Designing a minibinder for 6-carboxy-5,6,7,8-tetrahydropterin synthase

Our starting design is a 92-residue minibinder that lays a sheet against strands and loops of its target, 6-carboxy-5,6,7,8-tetrahydropterin synthase. Nothing here is measured: every structure and every outcome is a computed prediction.

Target: MFTISKQFHFSASHILHGLSDDHPCARLHGHNYIAEVVLASDTLNSVGFVRDYRELSDLKNYIDDKLDHRHLNDVLGDNNTTAERMAKHLYDWSKSRWPEVVAVRISETPKTWAEYRP

Starting design: RDRDRDRDRDRDHDRLMRELYRLVTRVMERLERRDGRRFRRDRENGVLDLVIKDNYIWIHLGDEVFVFPRDDPNFWDNATNEQLEQLIEALQ

This is the structural model for those sequences.
């Protein structure tokens, strides 16, 4: 099985609900996010690609237009936008467009990652 | 944990937040008069990058980002006193 990935950067803010009032995430805050989409296939196309990386530009455009410097509670509704839920959101968006998508990973800090892999 | 919460509300934190608010408001007013949305300044310890978008003000310093409501004079962030001092210095 062949695997490729691409990373995308954006900044966004959110508030997480259901935490104690003194929890830092219960107040407005922002992150510098990294989103990584992972594609896999047992076969390659005629030029030897799982998928051309340039075809993933639609995801970059989505992120730049809808997520970057946005308040996620407004853009994605009132759901808690944890890294885990962001990973699933971007997975669902990406999978609907590229059947080779197998996972999305989200980082909110340099040392932490969340992954959605169905 | 309790100490971090008390620091968020102590006199030094409140003073630094008010000073930061004053500096950010001054930059915001300059940008609005010029119909601008972004203020960028190179600093020794990283790029300061202030972005106005929607109802929020975004301040990037190094690999950190801080976000404030545009129209709330008593805004909050998870910034420590040290981070507030760094932001104030970067905006002066």
């Amino acid at each position: 099985m062949f695997t490729i990935s691409k990373q995308f950067h954006f900044s966004a803010s959110h508030i997480l609900h259901g935490l104690s009032d003194d929890h830092p995430c219960a107040r407005l805050h922002g992150h510098n996010y990294i989103a990584e989409v992972v594609l896999a296939s047992d076969t390659l196309n005629s030029v030897g690609f799982v998928r051309d990386y340039r075809e993933l530009s639609d995801l970059k455009n989505y992120i730049d237009d809808k997520l970057d410097h946005r308040h996620l509670n407004d853009v994605l509704g009132d759901n808690n936008t944890t890294a885990e839920r962001m990973a699933k959101h971007l997975y669902d968006w990406s999978k609907s467009r590229w059947p080779e998508v197998v996972a999305v990973r989200i980082s909110e800090t340099p040392k932490t990652w969340a992954e959605y892999r169905p | 944990r309790d100490r971090d919460r008390d620091r968020d509300r102590d006199r030094d934190h409140d003073r630094l937040m008010r000073e930061l608010y004053r500096l950010v408001t001054r930059v915001m007013e300059r940008l609005e008069r010029r119909d601008g949305r972004r203020f960028r300044r190179d600093r020794e310890n990283g790029v300061l990058d202030l972005v106005i978008k929607d109802n929020y003000i975004w301040i990037h310093l190094g690999d950190e980002v801080f976000v404030f409501p545009r129209d709330d004079p008593n805004f909050w962030d998870n910034a420590t006193n040290e981070q507030l001092e760094q932001l104030i210095e970067a905006l002066q």

At the centre, binder W58 rests against target A12, S13, H69 and R70, while binder V65 and V67 cover target S13, L28 and G30 to N32. Around them, binder D8 and D54 form salt bridges with target R27 and R70, respectively. Each mutant changes binder positions in the working design, meaning the best one so far.

Q: We change W to V at position 58 and H to Q at 60. The tryptophan covers that central patch, and the histidine hydrogen-bonds to target H69. Where is this mutant predicted to land relative to the working design?

A: Far below it, so we keep the start. No reliable pose emerges. Losing a broad ring may hollow out the interface, though either change could be responsible.

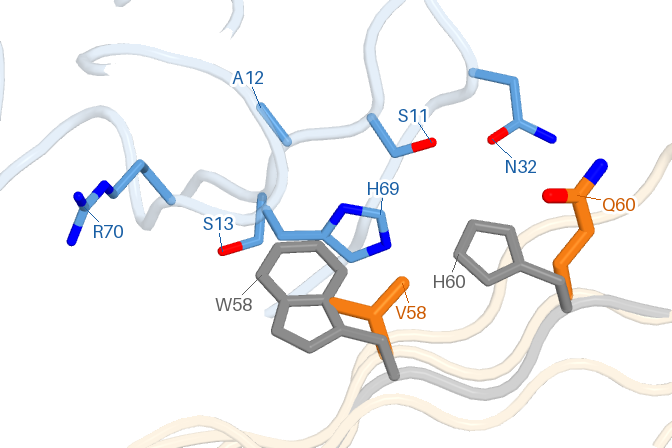
W to V at 58 and H to Q at 60 are overlaid on the earlier pose near target S13 and H69, with old side chains gray, new ones orange and target residues blue. Each close-up shows one of several predicted models, with close polar atoms joined by dashes; the text follows the consensus of the predictions, so the two can differ.

Q: Take R to I at position 5, which has no regular partner, and Y to F at 56, which touches target L28 and H71. What is the predicted consequence for binding?

A: Essentially unaltered binding, and neither change is kept. I5 grazes target P24, and F56 holds both contacts, suggesting that the hydroxyl contributes little.

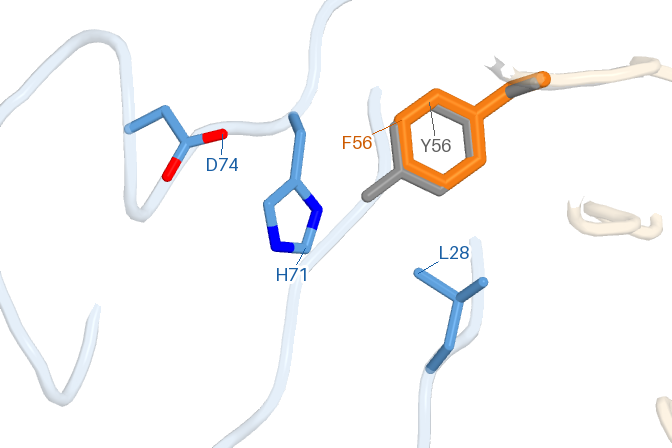
Y to F at 56 appears beside target L28 and H71.

Q: Now try V to L at position 51, which meets target H69, and V to F at 67, which meets target S13 and L28. Should we expect a stronger binder, a weaker one or no change?

A: A much weaker one in the prediction, so we discard it. Its placement is uncertain. Larger side chains may crowd the sheet away from the target.

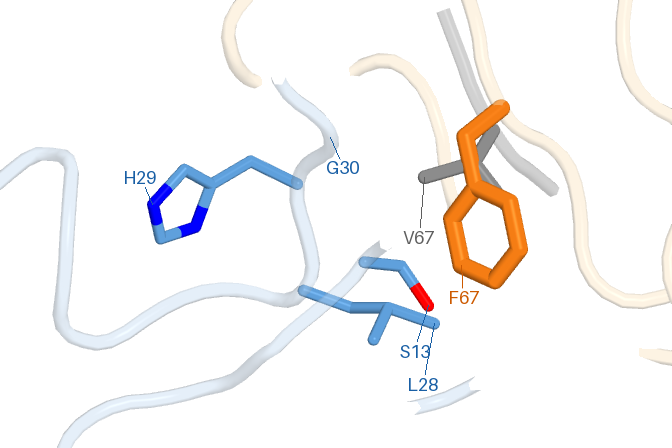
V to F at 67 is shown with target S13 and L28.

Q: Consider K to Y at position 53, D to Q at 63 and V to W at 65. The lysine bonds to target D68's backbone and touches H69 and R70, the aspartate has a backbone hydrogen bond with target N32, and the valine covers target G30 to N32. How would you characterise the effect?

A: Strongly unfavourable for predicted binding, and nothing is kept. No convincing pose remains. Tryptophan may be too bulky here, but we cannot separate the three changes.

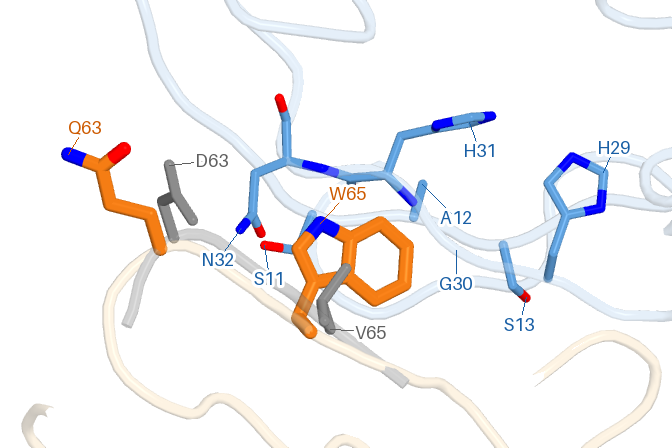
V to W at 65 and D to Q at 63 are overlaid on the earlier pose near target G30, H31 and N32.

Q: Suppose we change D to K at position 8, D to L at 63 and V to F at 67. These meet target R27, N32, and S13 with L28, respectively. Where does the prediction put this mutant?

A: Far below the working design, which stands. Without a dependable pose, we can only suspect crowding at 67 or repulsion between lysine and target R27.

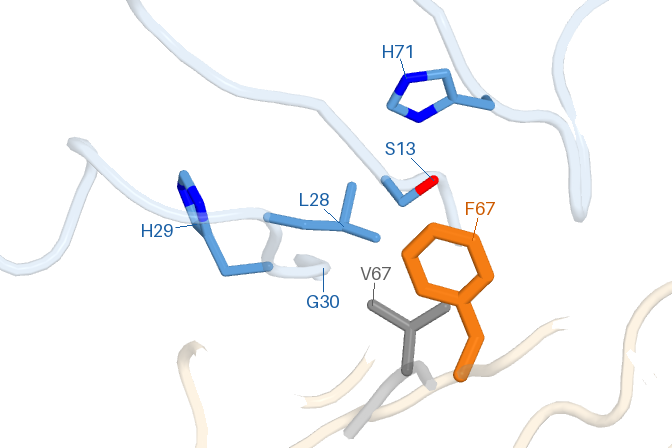
V to F at 67 appears among target S13, L28 and H29.

Q: Change D to G at position 54, and V to L at both 65 and 67. The aspartate pairs with target R70, and the valines cover target S13, L28 and G30 to N32. What happens to predicted binding?

A: It is greatly reduced, so we drop the mutant. The salt bridge disappears and the pose shifts. L67 additionally reaches target H29, but L65 loses target N32 and binder P69 leaves target L28. The longer leucines may displace the sheet just as a charged anchor goes.

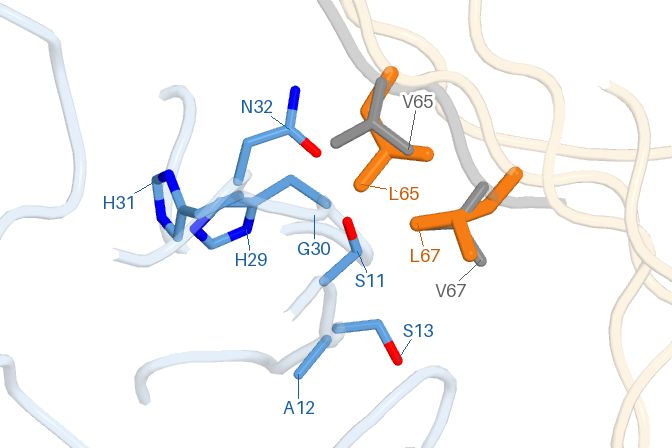
V to L at 65 and 67 is shown against target S13 and H29 to N32.

Q: Try R to N at position 5, without a lasting contact, and D to Q at 77, which brushes target L28. Stronger, weaker or no change?

A: No appreciable change is predicted, and the working design stays. Neither new residue engages the target consistently, so both positions seem peripheral.

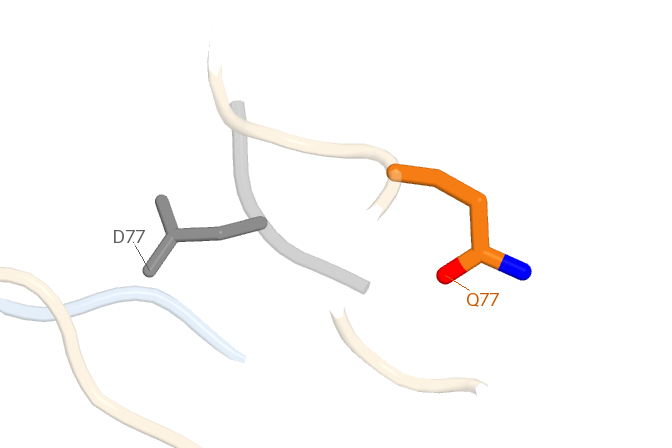
D to Q at 77 is shown with the old binder overlaid on the new pose and no target residue close enough to draw.

Q: Take E to N at position 64, which grazes target N32, and V to A at 67, which sits on target S13 and L28. How would you describe the effect?

A: Unfavourable: predicted binding suffers, and we keep neither. N64 still grazes its neighbour, while A67 scarcely reaches either partner. Alongside the larger replacements, this suggests that valine's size suits the site.

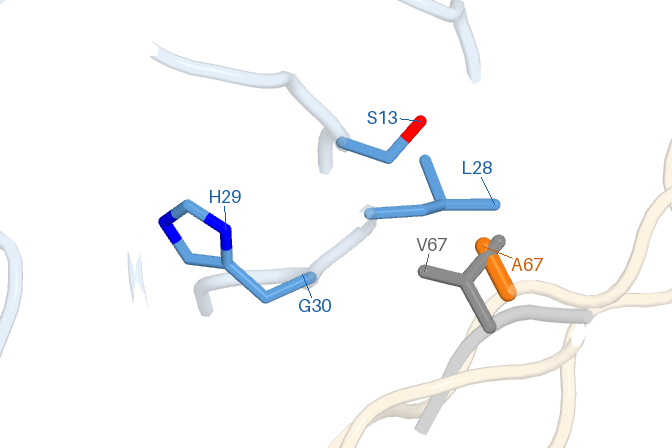
V to A at 67 appears with target S13 and L28.

Q: Change D to S at position 8, the partner of target R27, and W to F at 58, which covers target A12, S13, H69 and R70. Where does this mutant land?

A: Above the working design in the prediction, so both changes carry forward. S8 gives up the salt bridge, and F58 retains target A12, S13 and H69 but loses R70. The contacts alone do not explain the gain; perhaps the smaller ring seats more comfortably.

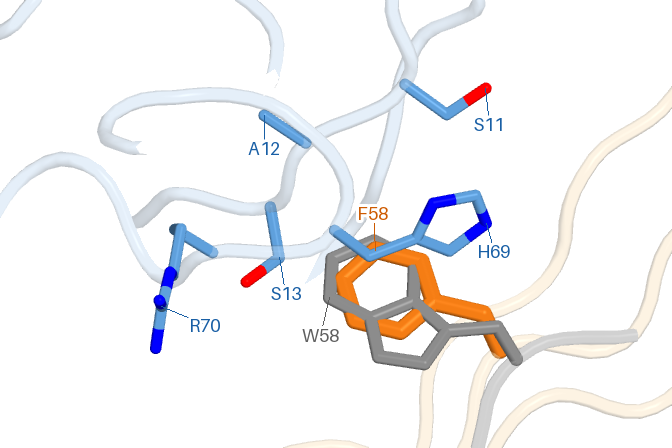
W to F at 58 is shown with target A12, S13, H69 and R70.

Q: Now change D to L at position 49, K to R at 53 and F to L at 68. The aspartate has no regular partner, the lysine meets target D68, H69 and R70, and the phenylalanine brushes target L28. What follows for binding?

A: Predicted binding is enhanced, and we adopt all three. R53 keeps lysine's contacts and adds hydrogen bonds to the backbones of target D64 and D65, while the leucines gain nothing. Arginine's several hydrogen-bond donors plausibly outweigh its proximity to positive target R70.

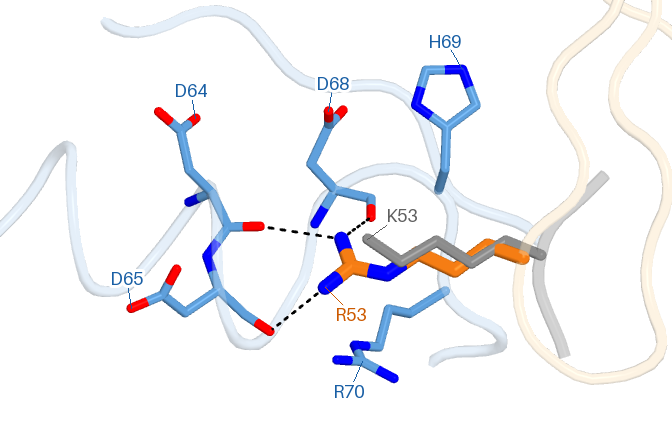
K to R at 53 appears beside target D64, D65 and D68.

Q: Consider L to M at position 68, which skims target L28, and W to D at 76, which leans on target R27. Is this a stronger binder, a weaker one or neither?

A: A stronger one by prediction, and it becomes the working design. M68 still only skims its neighbour. D76 stays against target R27 and adds a salt bridge, a likely contributor, since that arginine lost its earlier partner at binder position 8.

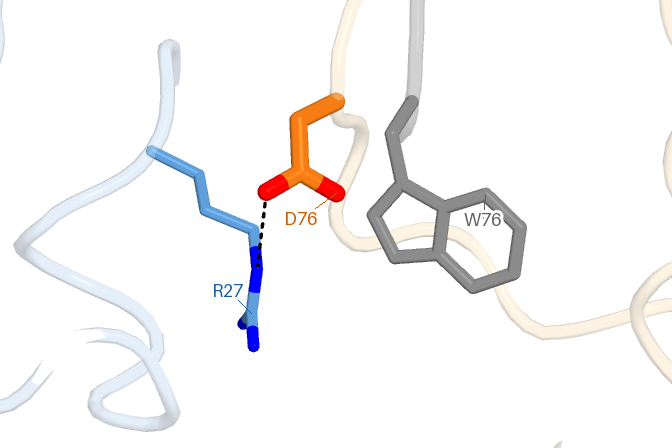
W to D at 76 is shown with target R27.

Q: Try R to V at position 37, which lacks a stable contact, and F to D at 58, which rests on target A12, S13 and H69. What kind of effect do you expect?

A: A very unfavourable one for predicted binding, so both are dropped. The binder cannot be placed reliably. Burying a carboxylate where a nonpolar ring sat is probably costly.

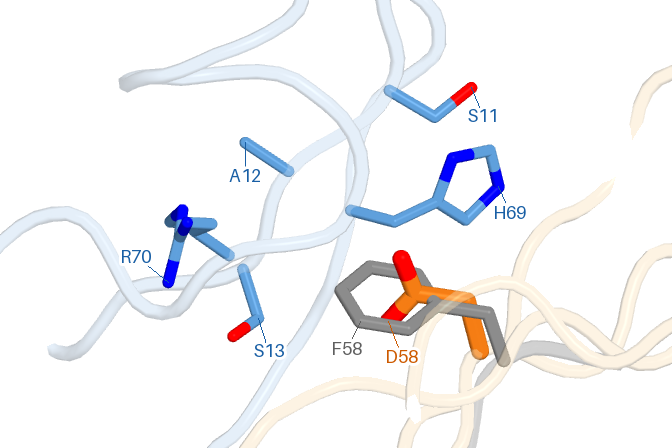
F to D at 58 is overlaid on the earlier pose near target A12, S13 and H69.

Q: Change R to K at position 53, Y to W at 56 and F to R at 58. The arginine bonds to target backbone, the tyrosine meets target L28 and H71, and the phenylalanine fills the centre. Above, below or on par?

A: Far below in the prediction, leaving the working design in place. No trustworthy pose appears. A central charge is again suspect, although lost hydrogen bonds and extra bulk could contribute.

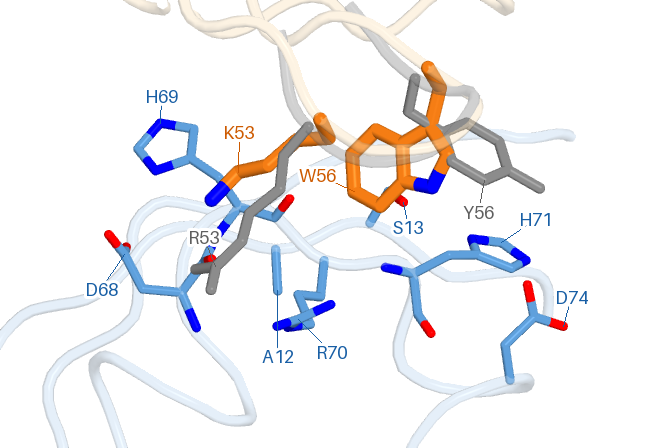
Y to W at 56 and R to K at 53 are overlaid on the earlier pose near target D68, R70 and H71.

Q: Take V to Y at position 51, E to N at 64 and P to E at 69. These respectively touch target H69, graze N32 and rest on L28. How does predicted binding respond?

A: It is reduced, and nothing carries forward. Y51 and N64 preserve their contacts, but E69 hardly reaches target L28. Elsewhere, binder F58 gains target R70, and binder N78 stops resting against target R27. Glutamate may be a poor neighbour for the nonpolar leucine.

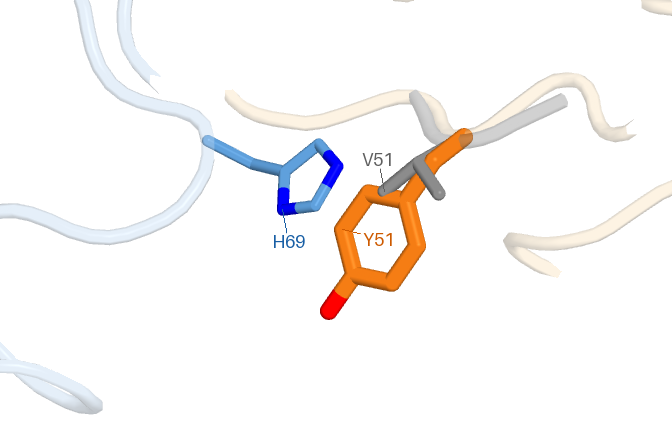
V to Y at 51 appears beside target H69.

Q: Suppose we change R to E at position 53, which bonds to the backbones of target D64, D65 and D68, and F to H at 75, which touches target L28. Stronger, weaker or unchanged?

A: Weaker, the prediction says, so we set it aside. E53 keeps only target H69, and H75 disengages, although binder V67 gains target H29. Glutamate cannot donate arginine's hydrogen bonds, which may explain part of the loss.

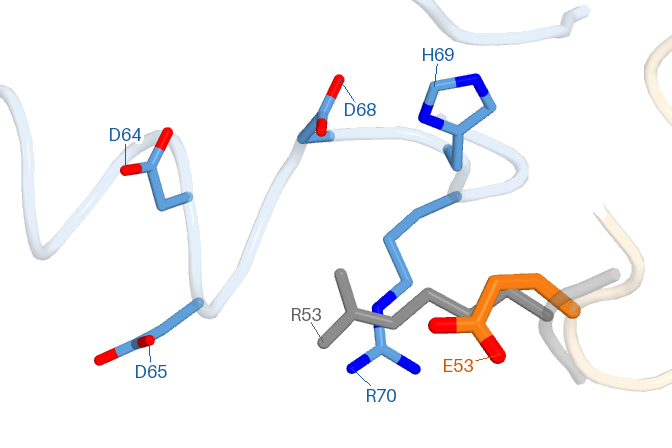
R to E at 53 is shown with target D64, D65, D68 and H69.

Q: Now try R to M at position 53, F to Y at 58 and E to D at 64. The old residues respectively bond to target backbone, cover target A12, S13 and H69, and brush target N32. How would you judge the effect?

A: Strongly unfavourable for predicted binding, and we keep none. Y58 adds hydrogen bonds to target S13 and the backbones of H69 and R70, but M53 retains only target H69. The pose shifts, breaking binder D54's salt bridge and the packing of binder F75 and D76 against target L28 and R27. The new bonds apparently cannot repay those losses.

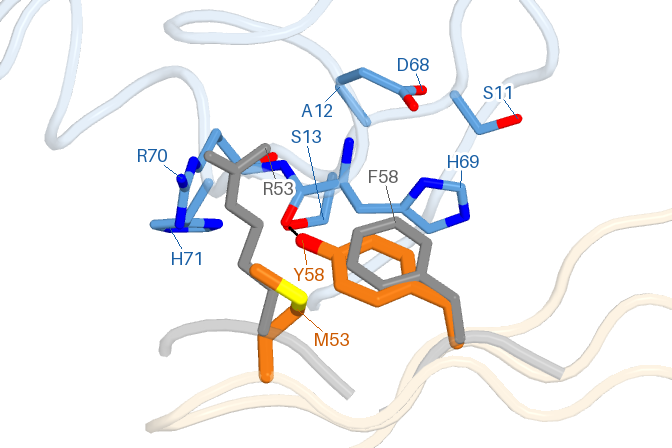
F to Y at 58 and R to M at 53 appear with target S13, D68, H69 and R70.

Q: Change F to V at position 58, over target A12, S13 and H69, and V to L at 67, over target S13 and L28. Where does this mutant stand?

A: Far below the working design by prediction, so it is discarded. Its pose is unresolved. Extra bulk at one position seemingly cannot replace a ring at the other.

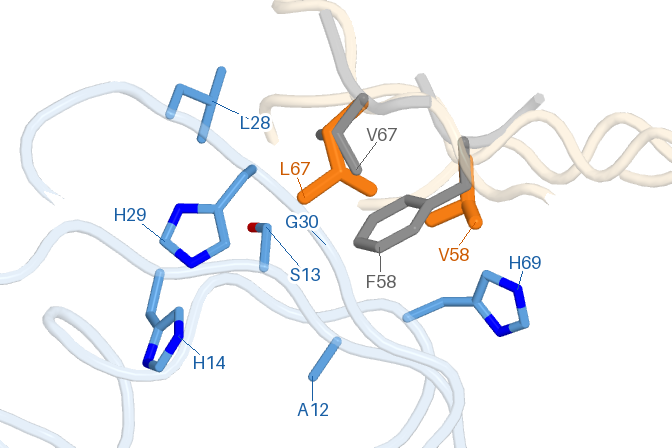
V to L at 67 and F to V at 58 are overlaid on the earlier pose near target S13, L28 and H69.

Q: Consider R to Y at position 53, which bonds to target backbone, and D to W at 76, which pairs with target R27. What is the consequence for binding?

A: Predicted binding is reduced, and neither is kept. Y53 touches only target R70, and W76 finds no lasting partner. Binder V67 gains target H29, but binder D54 loses its salt bridge and N78 its packing against target R27. Losing polar anchors on both sides probably matters.

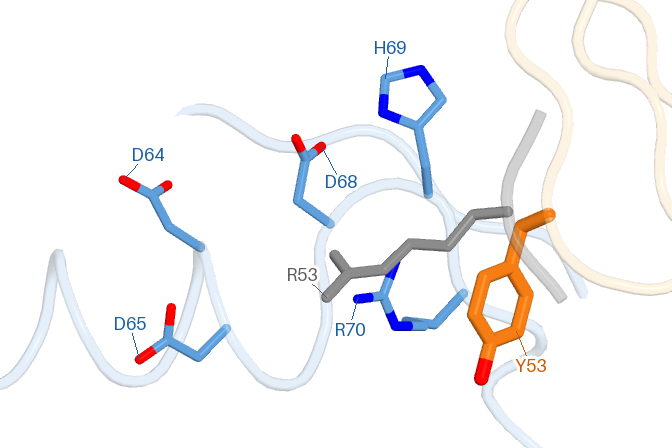
R to Y at 53 is shown near target D64, D65, D68 and R70.

The best design overall carries S8, L49, R53, F58, M68 and D76. It is predicted to bind far better than the start, with a confidently modelled interface.

Final design: RDRDRDRSRDRDHDRLMRELYRLVTRVMERLERRDGRRFRRDRENGVLLLVIRDNYIFIHLGDEVFVMPRDDPNFDDNATNEQLEQLIEALQ

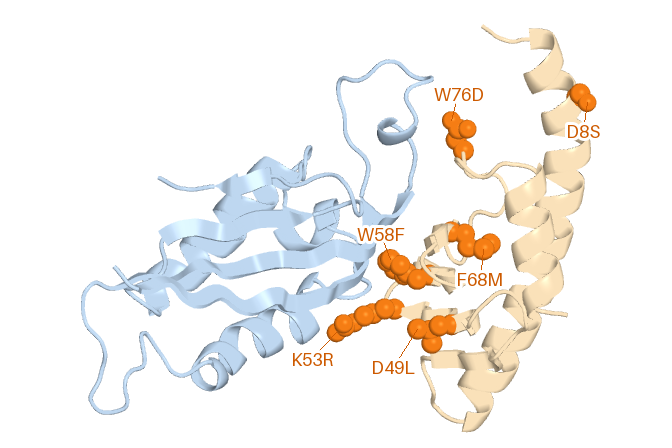
The whole final complex shows the target in pale blue, the binder in pale orange and side chains that differ from the start as orange spheres.

So what does this target want? Because the changes come in groups, preferences at single positions remain inferences. At the centre, the predictions favour a nonpolar ring, phenylalanine, at binder position 58 against target A12, S13 and H69, with compact valines at 51, 65 and 67. They favour surrounding target L28 with binder V67, P69, F75 and a ring at 56, where tyrosine and phenylalanine seem comparable.

Around that centre, they favour arginine at 53 to reach the backbones of target D64, D65 and D68, and aspartates at 54 and 76 to pair with target R70 and R27. The final model also links binder R38 to target D68, binder H60 to target H69, binder D63 to target N32, and binder N78 to target P24 and R27.

The predictions argue against a charge, a small side chain or tyrosine at 58, enlarging 65, resizing 67, and surrendering arginine at 53. They also caution against extra contacts that come with a shifted sheet and lost anchors.